Researcher: The target is a DUF1292 domain-containing protein from Bacillales: MTEFQLGDAQPTTLLRDIYGAEVILTDEQEESVVYTLLAEFALASNNYAVLQSEELKKEDDVLIFRVLIEDGKMELETIEDDDEWDNMFDIYDEMAFAATETDNEA

The starting nanobody, numbered sequentially, is: EVQLVESGGGVVQPGGSLRLSCAASGFPVNDFFMAWYRQAAGIERELIASIISASVIYYVDSVKGRFTISRDNSENTMYLQMNSLRAEDTGLYYCARRSGLSGGYDYWGQGTLVTVSS

Structure prediction before any mutation:
Amino acid sequence: MTEFQLGDAQPTTLLRDIYGAEVILTDEQEESVVYTLLAEFALASNNYAVLQSEELKKEDDVLIFRVLIEDGKMELETIEDDDEWDNMFDIYDEMAFAATETDNEA
Amino acid sequence: EVQLVESGGGVVQPGGSLRLSCAASGFPVNDFFMAWYRQAAGIERELIASIISASVIYYVDSVKGRFTISRDNSENTMYLQMNSLRAEDTGLYYCARRSGLSGGYDYWGQGTLVTVSS
């Protein structure tokens, strides 16, 4: 079994410490999309973040990124391997389920 | 409803350039990971580039420095500028939208053919 489980992940605050609860991504035309930072975790030698804009939320969808921080600057990387993406989504989904069971969003 | 339509493919000589377009409808291109794949005959589709923002862009090594992915929000269109084309770039080029709900992409265009030959 080569896939990771929720217990393998460590919650992190890399983006949250720099940007707070929202991450803004800006295009070449200087238009911005605001994403809510739903989760961050470290797993194996990588850091991951889960982001959701209002448009993604309409479809109950999210974006998942690999995260690098260099000199206080965020660099997000795409996860090109579908198996890696699926595994990271499963970990995120389990985190969200666990939070729902505690019913502690206040 | 979500729809993706590619255009801009054609026949070009080695060293030439083409620009592919992917017109999107039903969603704003800026919010989603968008990607270009290519498929040569007898080979599985290969991810060649993806974009979510001006600073979050991926290219496979074989196209770095030659291809540029971009988007135009006012036309809700993604582009692939292909320069210094080589014979190995020949194939059917698809644009796609990524889904975070399960691995892979939930919407694909029908493809546009690029042929690089002398």

Modeller: All structures and binding outcomes here are computed predictions, with no measurements behind them.

Researcher: Does R98->V, in the binder's CDR3, impair binding?

Modeller: Yes, predicted binding is severely impaired. R98 forms a salt bridge with target D82, hydrogen-bonds to the backbone of target I79 and rests against target W85. Valine has neither the reach nor the charge, which may be why the mutant cannot be placed reliably on the target.

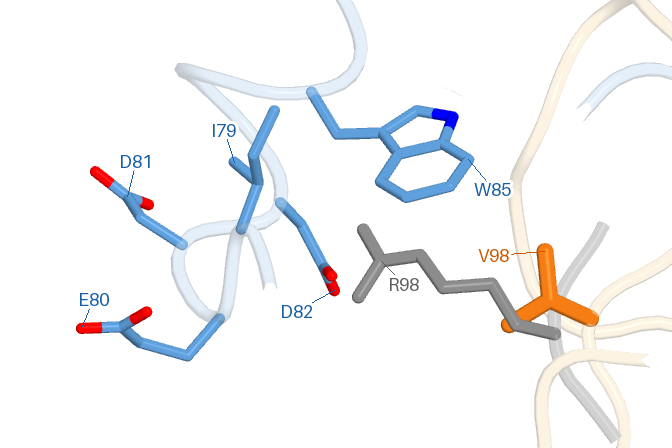
R98->V laid onto the earlier pose, with the old side chain gray, the new one orange and target residues, including I79, D82 and W85, blue. In every panel, a dashed line is a polar contact in that particular model; the text counts only contacts that most of the models share.

Researcher: Does the L101->R mutant still hold onto the target as well as before?

Modeller: Yes, and it is predicted to hold better, so it becomes the current lead. This CDR3 position keeps its backbone hydrogen bond to target D61 and trades contact with target F89 for a hydrogen bond to the backbone of target D60. Positive charge probably suits that acidic loop.

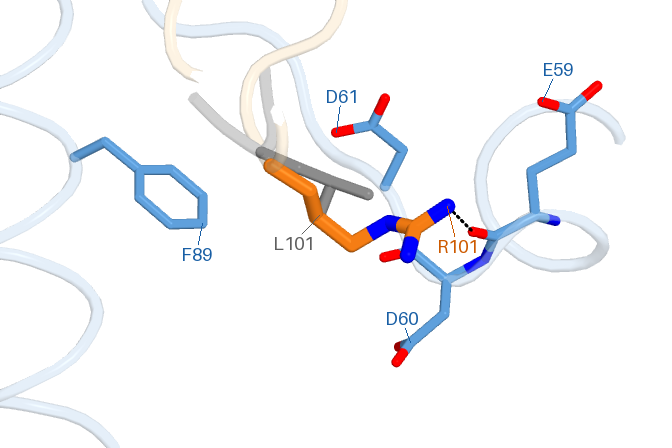
L101->R beside target E59, D60, D61 and F89.

Researcher: True or false: compared with the current lead, G100->I changes binding very little.

Modeller: False; modelled binding deteriorates. The backbone hydrogen bond to target D61 survives, and isoleucine adds packing against target V62, W85 and F89. Those contacts don't explain the decline; perhaps CDR3 needs glycine's flexibility here.

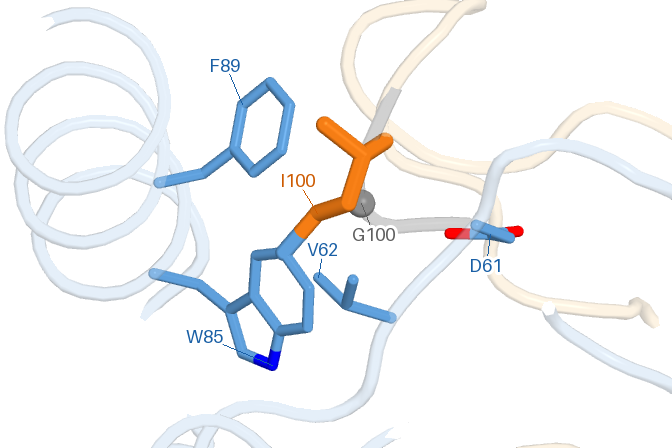
G100->I with target D61, V62, W85 and F89.

Researcher: Does F32->L, in CDR1, weaken binding?

Modeller: Yes, binding is predicted to weaken. The ring lies against E55, L56 and E59 in a helical part of the target, whereas leucine reaches only L56. Binder D31 also ends up near the like charge of target E55, which may contribute.

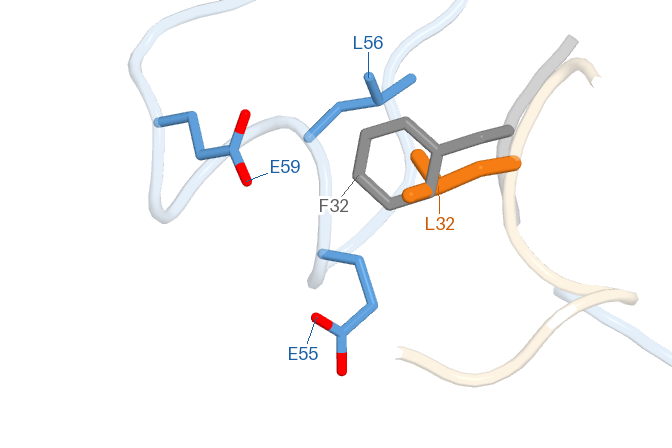
F32->L against target E55, L56 and E59.

Researcher: With R97->Y in CDR3, does the binder hold on as well?

Modeller: No, its predicted hold is far weaker. R97 makes a salt bridge with target E59, which neutral tyrosine cannot replace, and no dependable bound arrangement emerges for the mutant.

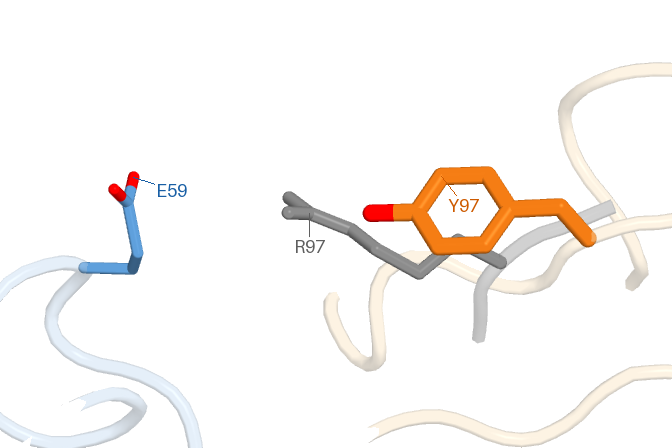
R97->Y near target E59.

Researcher: True or false: G103->R, also in CDR3, makes little difference.

Modeller: False; computed binding improves, and the edit joins the current lead. Glycine only grazes target D82 and D86, and arginine finds no lasting partner, so direct contacts don't explain the gain. Binder D106 no longer sits near target D61, however, and both reduced repulsion and added positive charge could help.

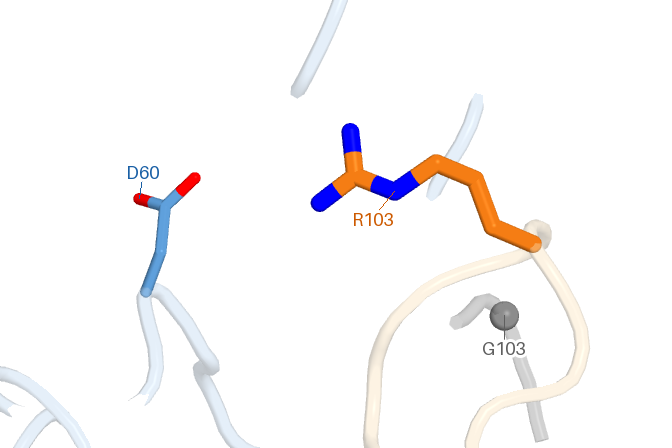
G103->R near target D60, with the old binder laid onto the new pose.

Researcher: Does V56->R, in CDR2, impair binding?

Modeller: Yes, predicted binding suffers. Valine nestles against F65 and L76 on the target's strands; arginine keeps only L76. New polar contacts form elsewhere, but binder A54 loses its backbone pairing with target T26. This hydrophobic patch seems ill suited to a long, charged side chain.

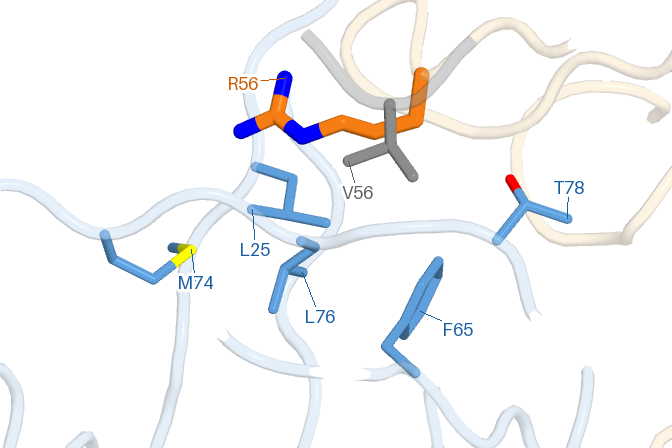
V56->R among target L25, F65, M74, L76 and T78.

Researcher: Does the R97->N mutant grip as well as the current lead?

Modeller: No, it is expected to grip much less well. The salt bridge to target E59 disappears, and the short, neutral asparagine makes no stable contact. A new bridge between binder R101 and target D93 apparently cannot compensate.

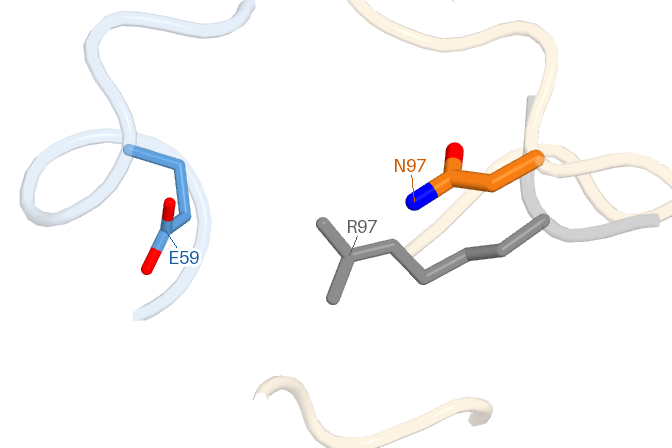
R97->N near target E59.

Researcher: True or false: F32->Q leaves binding much as it is.

Modeller: True in the prediction, and the current lead stays. Glutamine only brushes target E55 and L56, giving up the ring's packing. Meanwhile, binder D31 gains a backbone hydrogen bond to target Y35, and binder R103 meets target D82. Such shifts may offset the loss, though they don't clearly explain why glutamine is tolerated and leucine isn't.

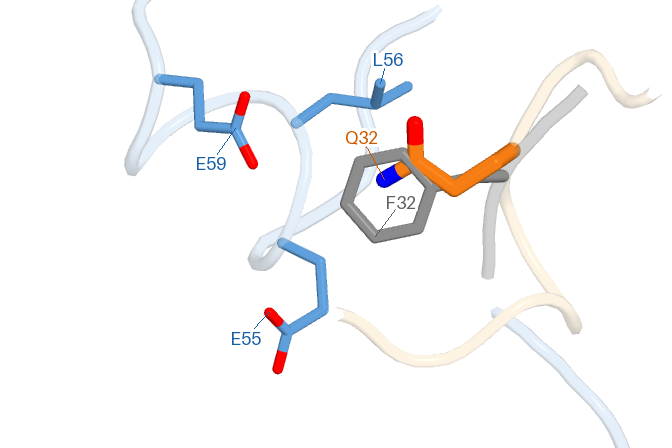
F32->Q against target E55, L56 and E59.

Researcher: Is binding impaired by S99->W, in CDR3?

Modeller: Yes, modelled binding is weaker. Serine hydrogen-bonds to target D61 and has a backbone hydrogen bond with target W85. Tryptophan loses both and simply leans on D61, suggesting that a small polar residue fits better.

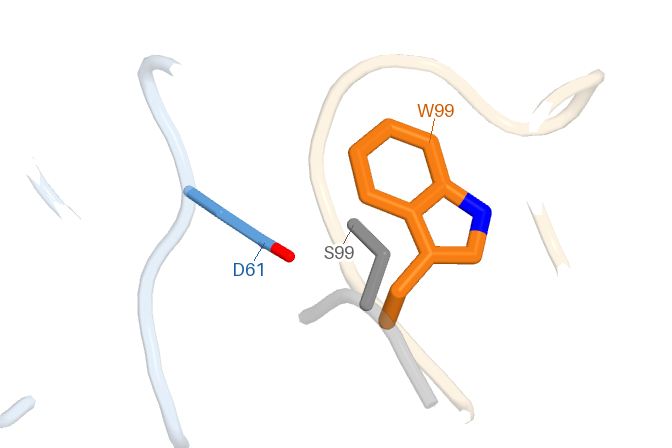
S99->W beside target D61.

Researcher: Does the binder keep its hold with R97->H?

Modeller: No, its computed hold drops sharply. Histidine, shorter and mostly uncharged, loses the bridge to target E59, and binder F32 and F33 each shed some packing. Together with tyrosine and asparagine, it points to a need for arginine's charge and reach.

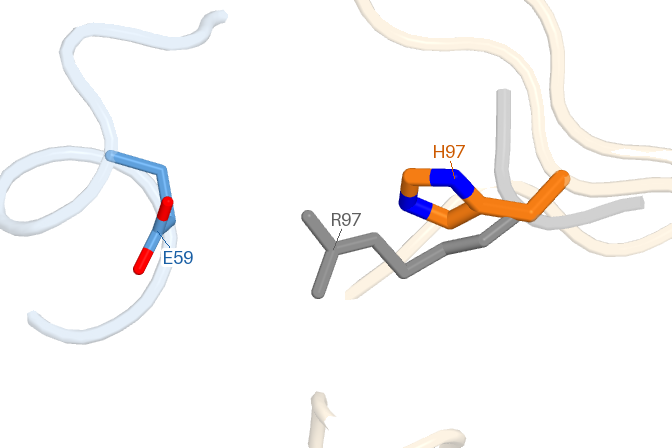
R97->H near target E59.

Researcher: True or false: S102->V, in CDR3, hardly affects binding.

Modeller: False; predicted binding declines. Serine only skims target D86 and F89, and valine has no persistent contact, so the local contacts explain little. Binder D106 comes close to target D61 again, possibly restoring some repulsion.

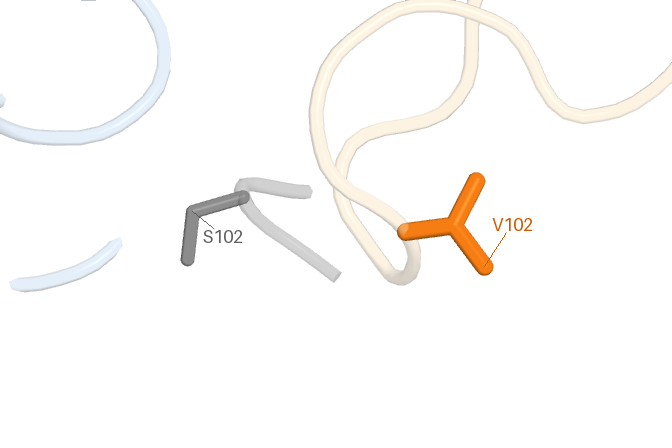
S102->V, with the old binder laid onto the new pose and no target residue near enough to draw.

Researcher: Does R101->W harm binding?

Modeller: Yes, binding is expected to weaken. Tryptophan preserves the hydrogen bonds with target D60 and D61, and touches target D93 instead of F89. With so much retained, the likeliest cost is the missing positive charge beside the acidic loop.

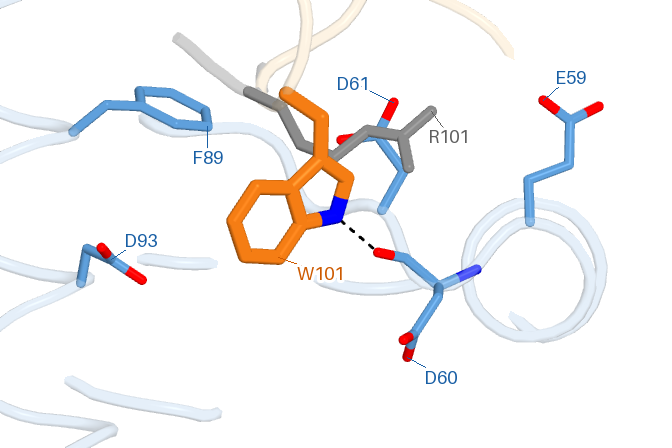
R101->W with target D60, D61, F89 and D93.

Researcher: Does the CDR1 mutant D31->L hold on as well as before?

Modeller: Yes, and it is predicted to hold far better, so this edit enters the current lead. Aspartate sits against target E55, acid beside acid. Leucine keeps that contact and also reaches V33 on a target strand, plausibly replacing repulsion with hydrophobic packing.

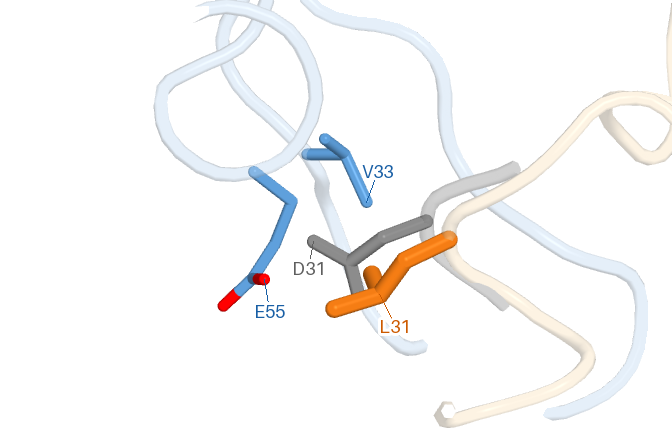
D31->L beside target V33 and E55.

Researcher: True or false: R103->K changes binding very little.

Modeller: False; modelled binding deteriorates greatly. In the current lead, R103 now lies against D82 and D86 on a target helix and forms salt bridges with its D83 and D86. Lysine retains only packing with D86. Charge alone seems insufficient; arginine's broad guanidinium group may be what spans these acids.

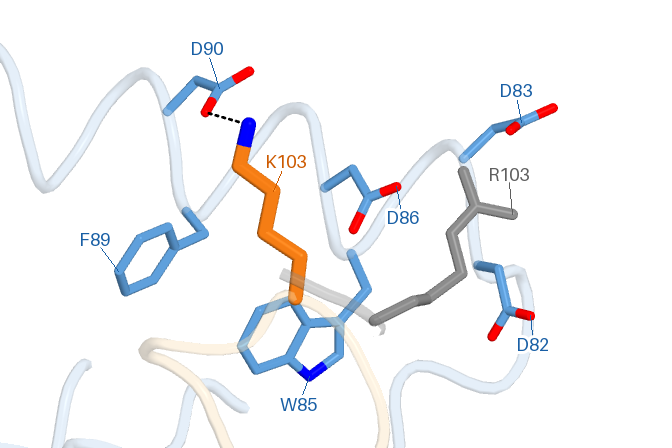
R103->K with target residues including D82, D83 and D86.

Researcher: Does R101->E impair binding?

Modeller: Yes, heavily, according to the prediction. The hydrogen bond to the backbone of target D60 goes, as does packing against target D61 and F89. Glutamate instead puts negative charge beside D60, and repulsion would explain a steeper fall than with neutral tryptophan.

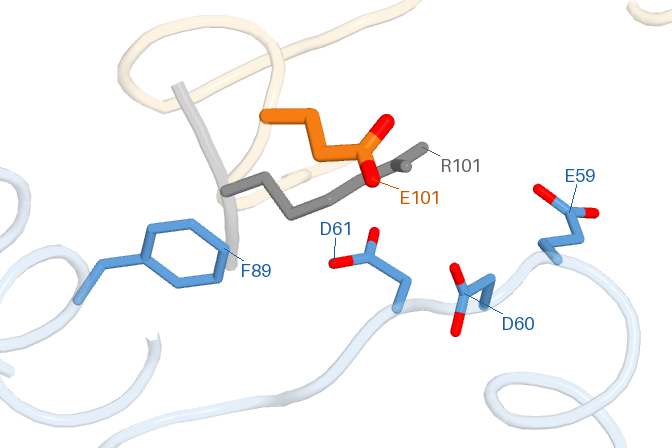
R101->E beside target E59, D60, D61 and F89.

Researcher: With binder L31 now in place, does an S99->W mutant hold on as well as the current lead?

Modeller: No, its predicted hold is much poorer. The hydrogen bonds to target D61 and W85 again give way to packing against D61. Neighbouring binder G100 also loses its backbone pairing with target V62, suggesting that the bulky ring displaces the loop.

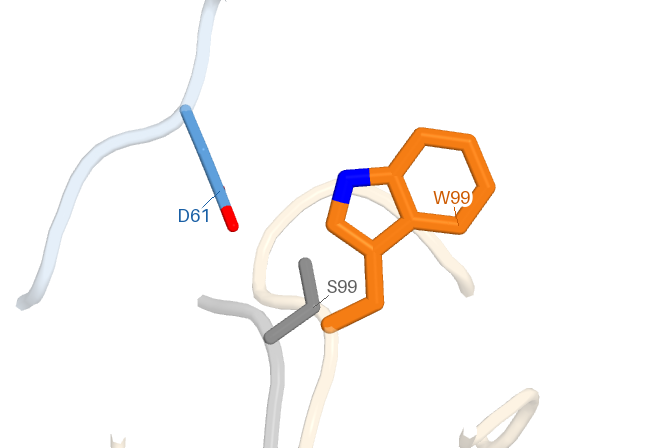
S99->W next to target D61.

Researcher: True or false: F33->L, in CDR1, has little effect.

Modeller: True; computed binding is about the same, and the current lead keeps phenylalanine. Leucine still touches target L63 and W85 but loses target F65 and T78. The remaining hydrophobic contact appears sufficient, perhaps helped by a new salt bridge from binder R103 to target D82.

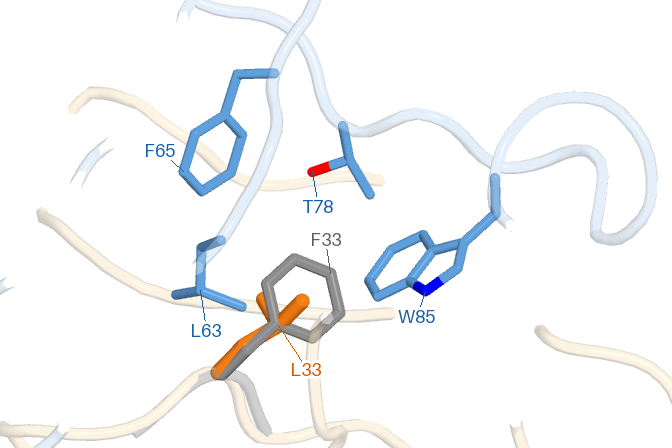
F33->L among target L63, F65, T78 and W85.

Researcher: Which design ranks highest overall?

Modeller: The one carrying D31->L, L101->R and G103->R, which has a confidently modelled interface and is predicted to bind far better than the start: EVQLVESGGGVVQPGGSLRLSCAASGFPVNLFFMAWYRQAAGIERELIASIISASVIYYVDSVKGRFTISRDNSENTMYLQMNSLRAEDTGLYYCARRSGRSRGYDYWGQGTLVTVSS

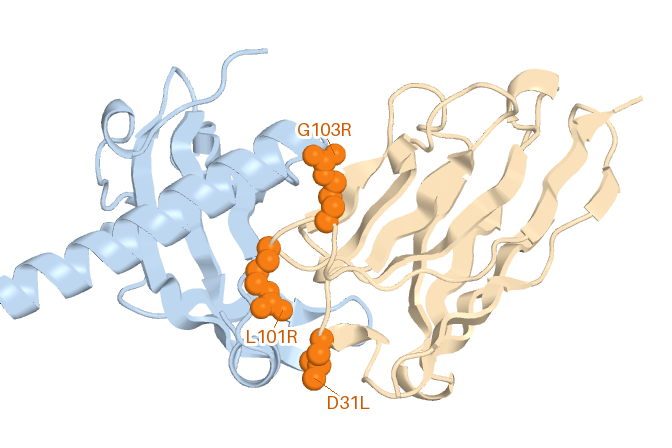
The final complex, with the target pale blue, the binder pale orange and the side chains that differ from the start as orange spheres.

Researcher: What does this target want from a binder?

Modeller: The predictions favor an arginine-rich CDR3 facing the target's acids: binder R97 at target E59, R98 at target D82, R101 at target D60 and D61, and R103 at target D83 and D86. Between those arginines, they favor the small residues S99, G100 and S102.

Elsewhere they favor hydrophobic side chains, with binder L31 against target V33 and binder V56 against target F65 and L76. The binder's CDR1 rings allow some latitude: position 33 accepts leucine, while position 32 accepts glutamine but fares worse with leucine.

They argue against replacing the CDR3 arginines, even with lysine at 103, and against acids at binder positions 31 and 101, arginine at 56, or extra bulk at 99, 100 and 102.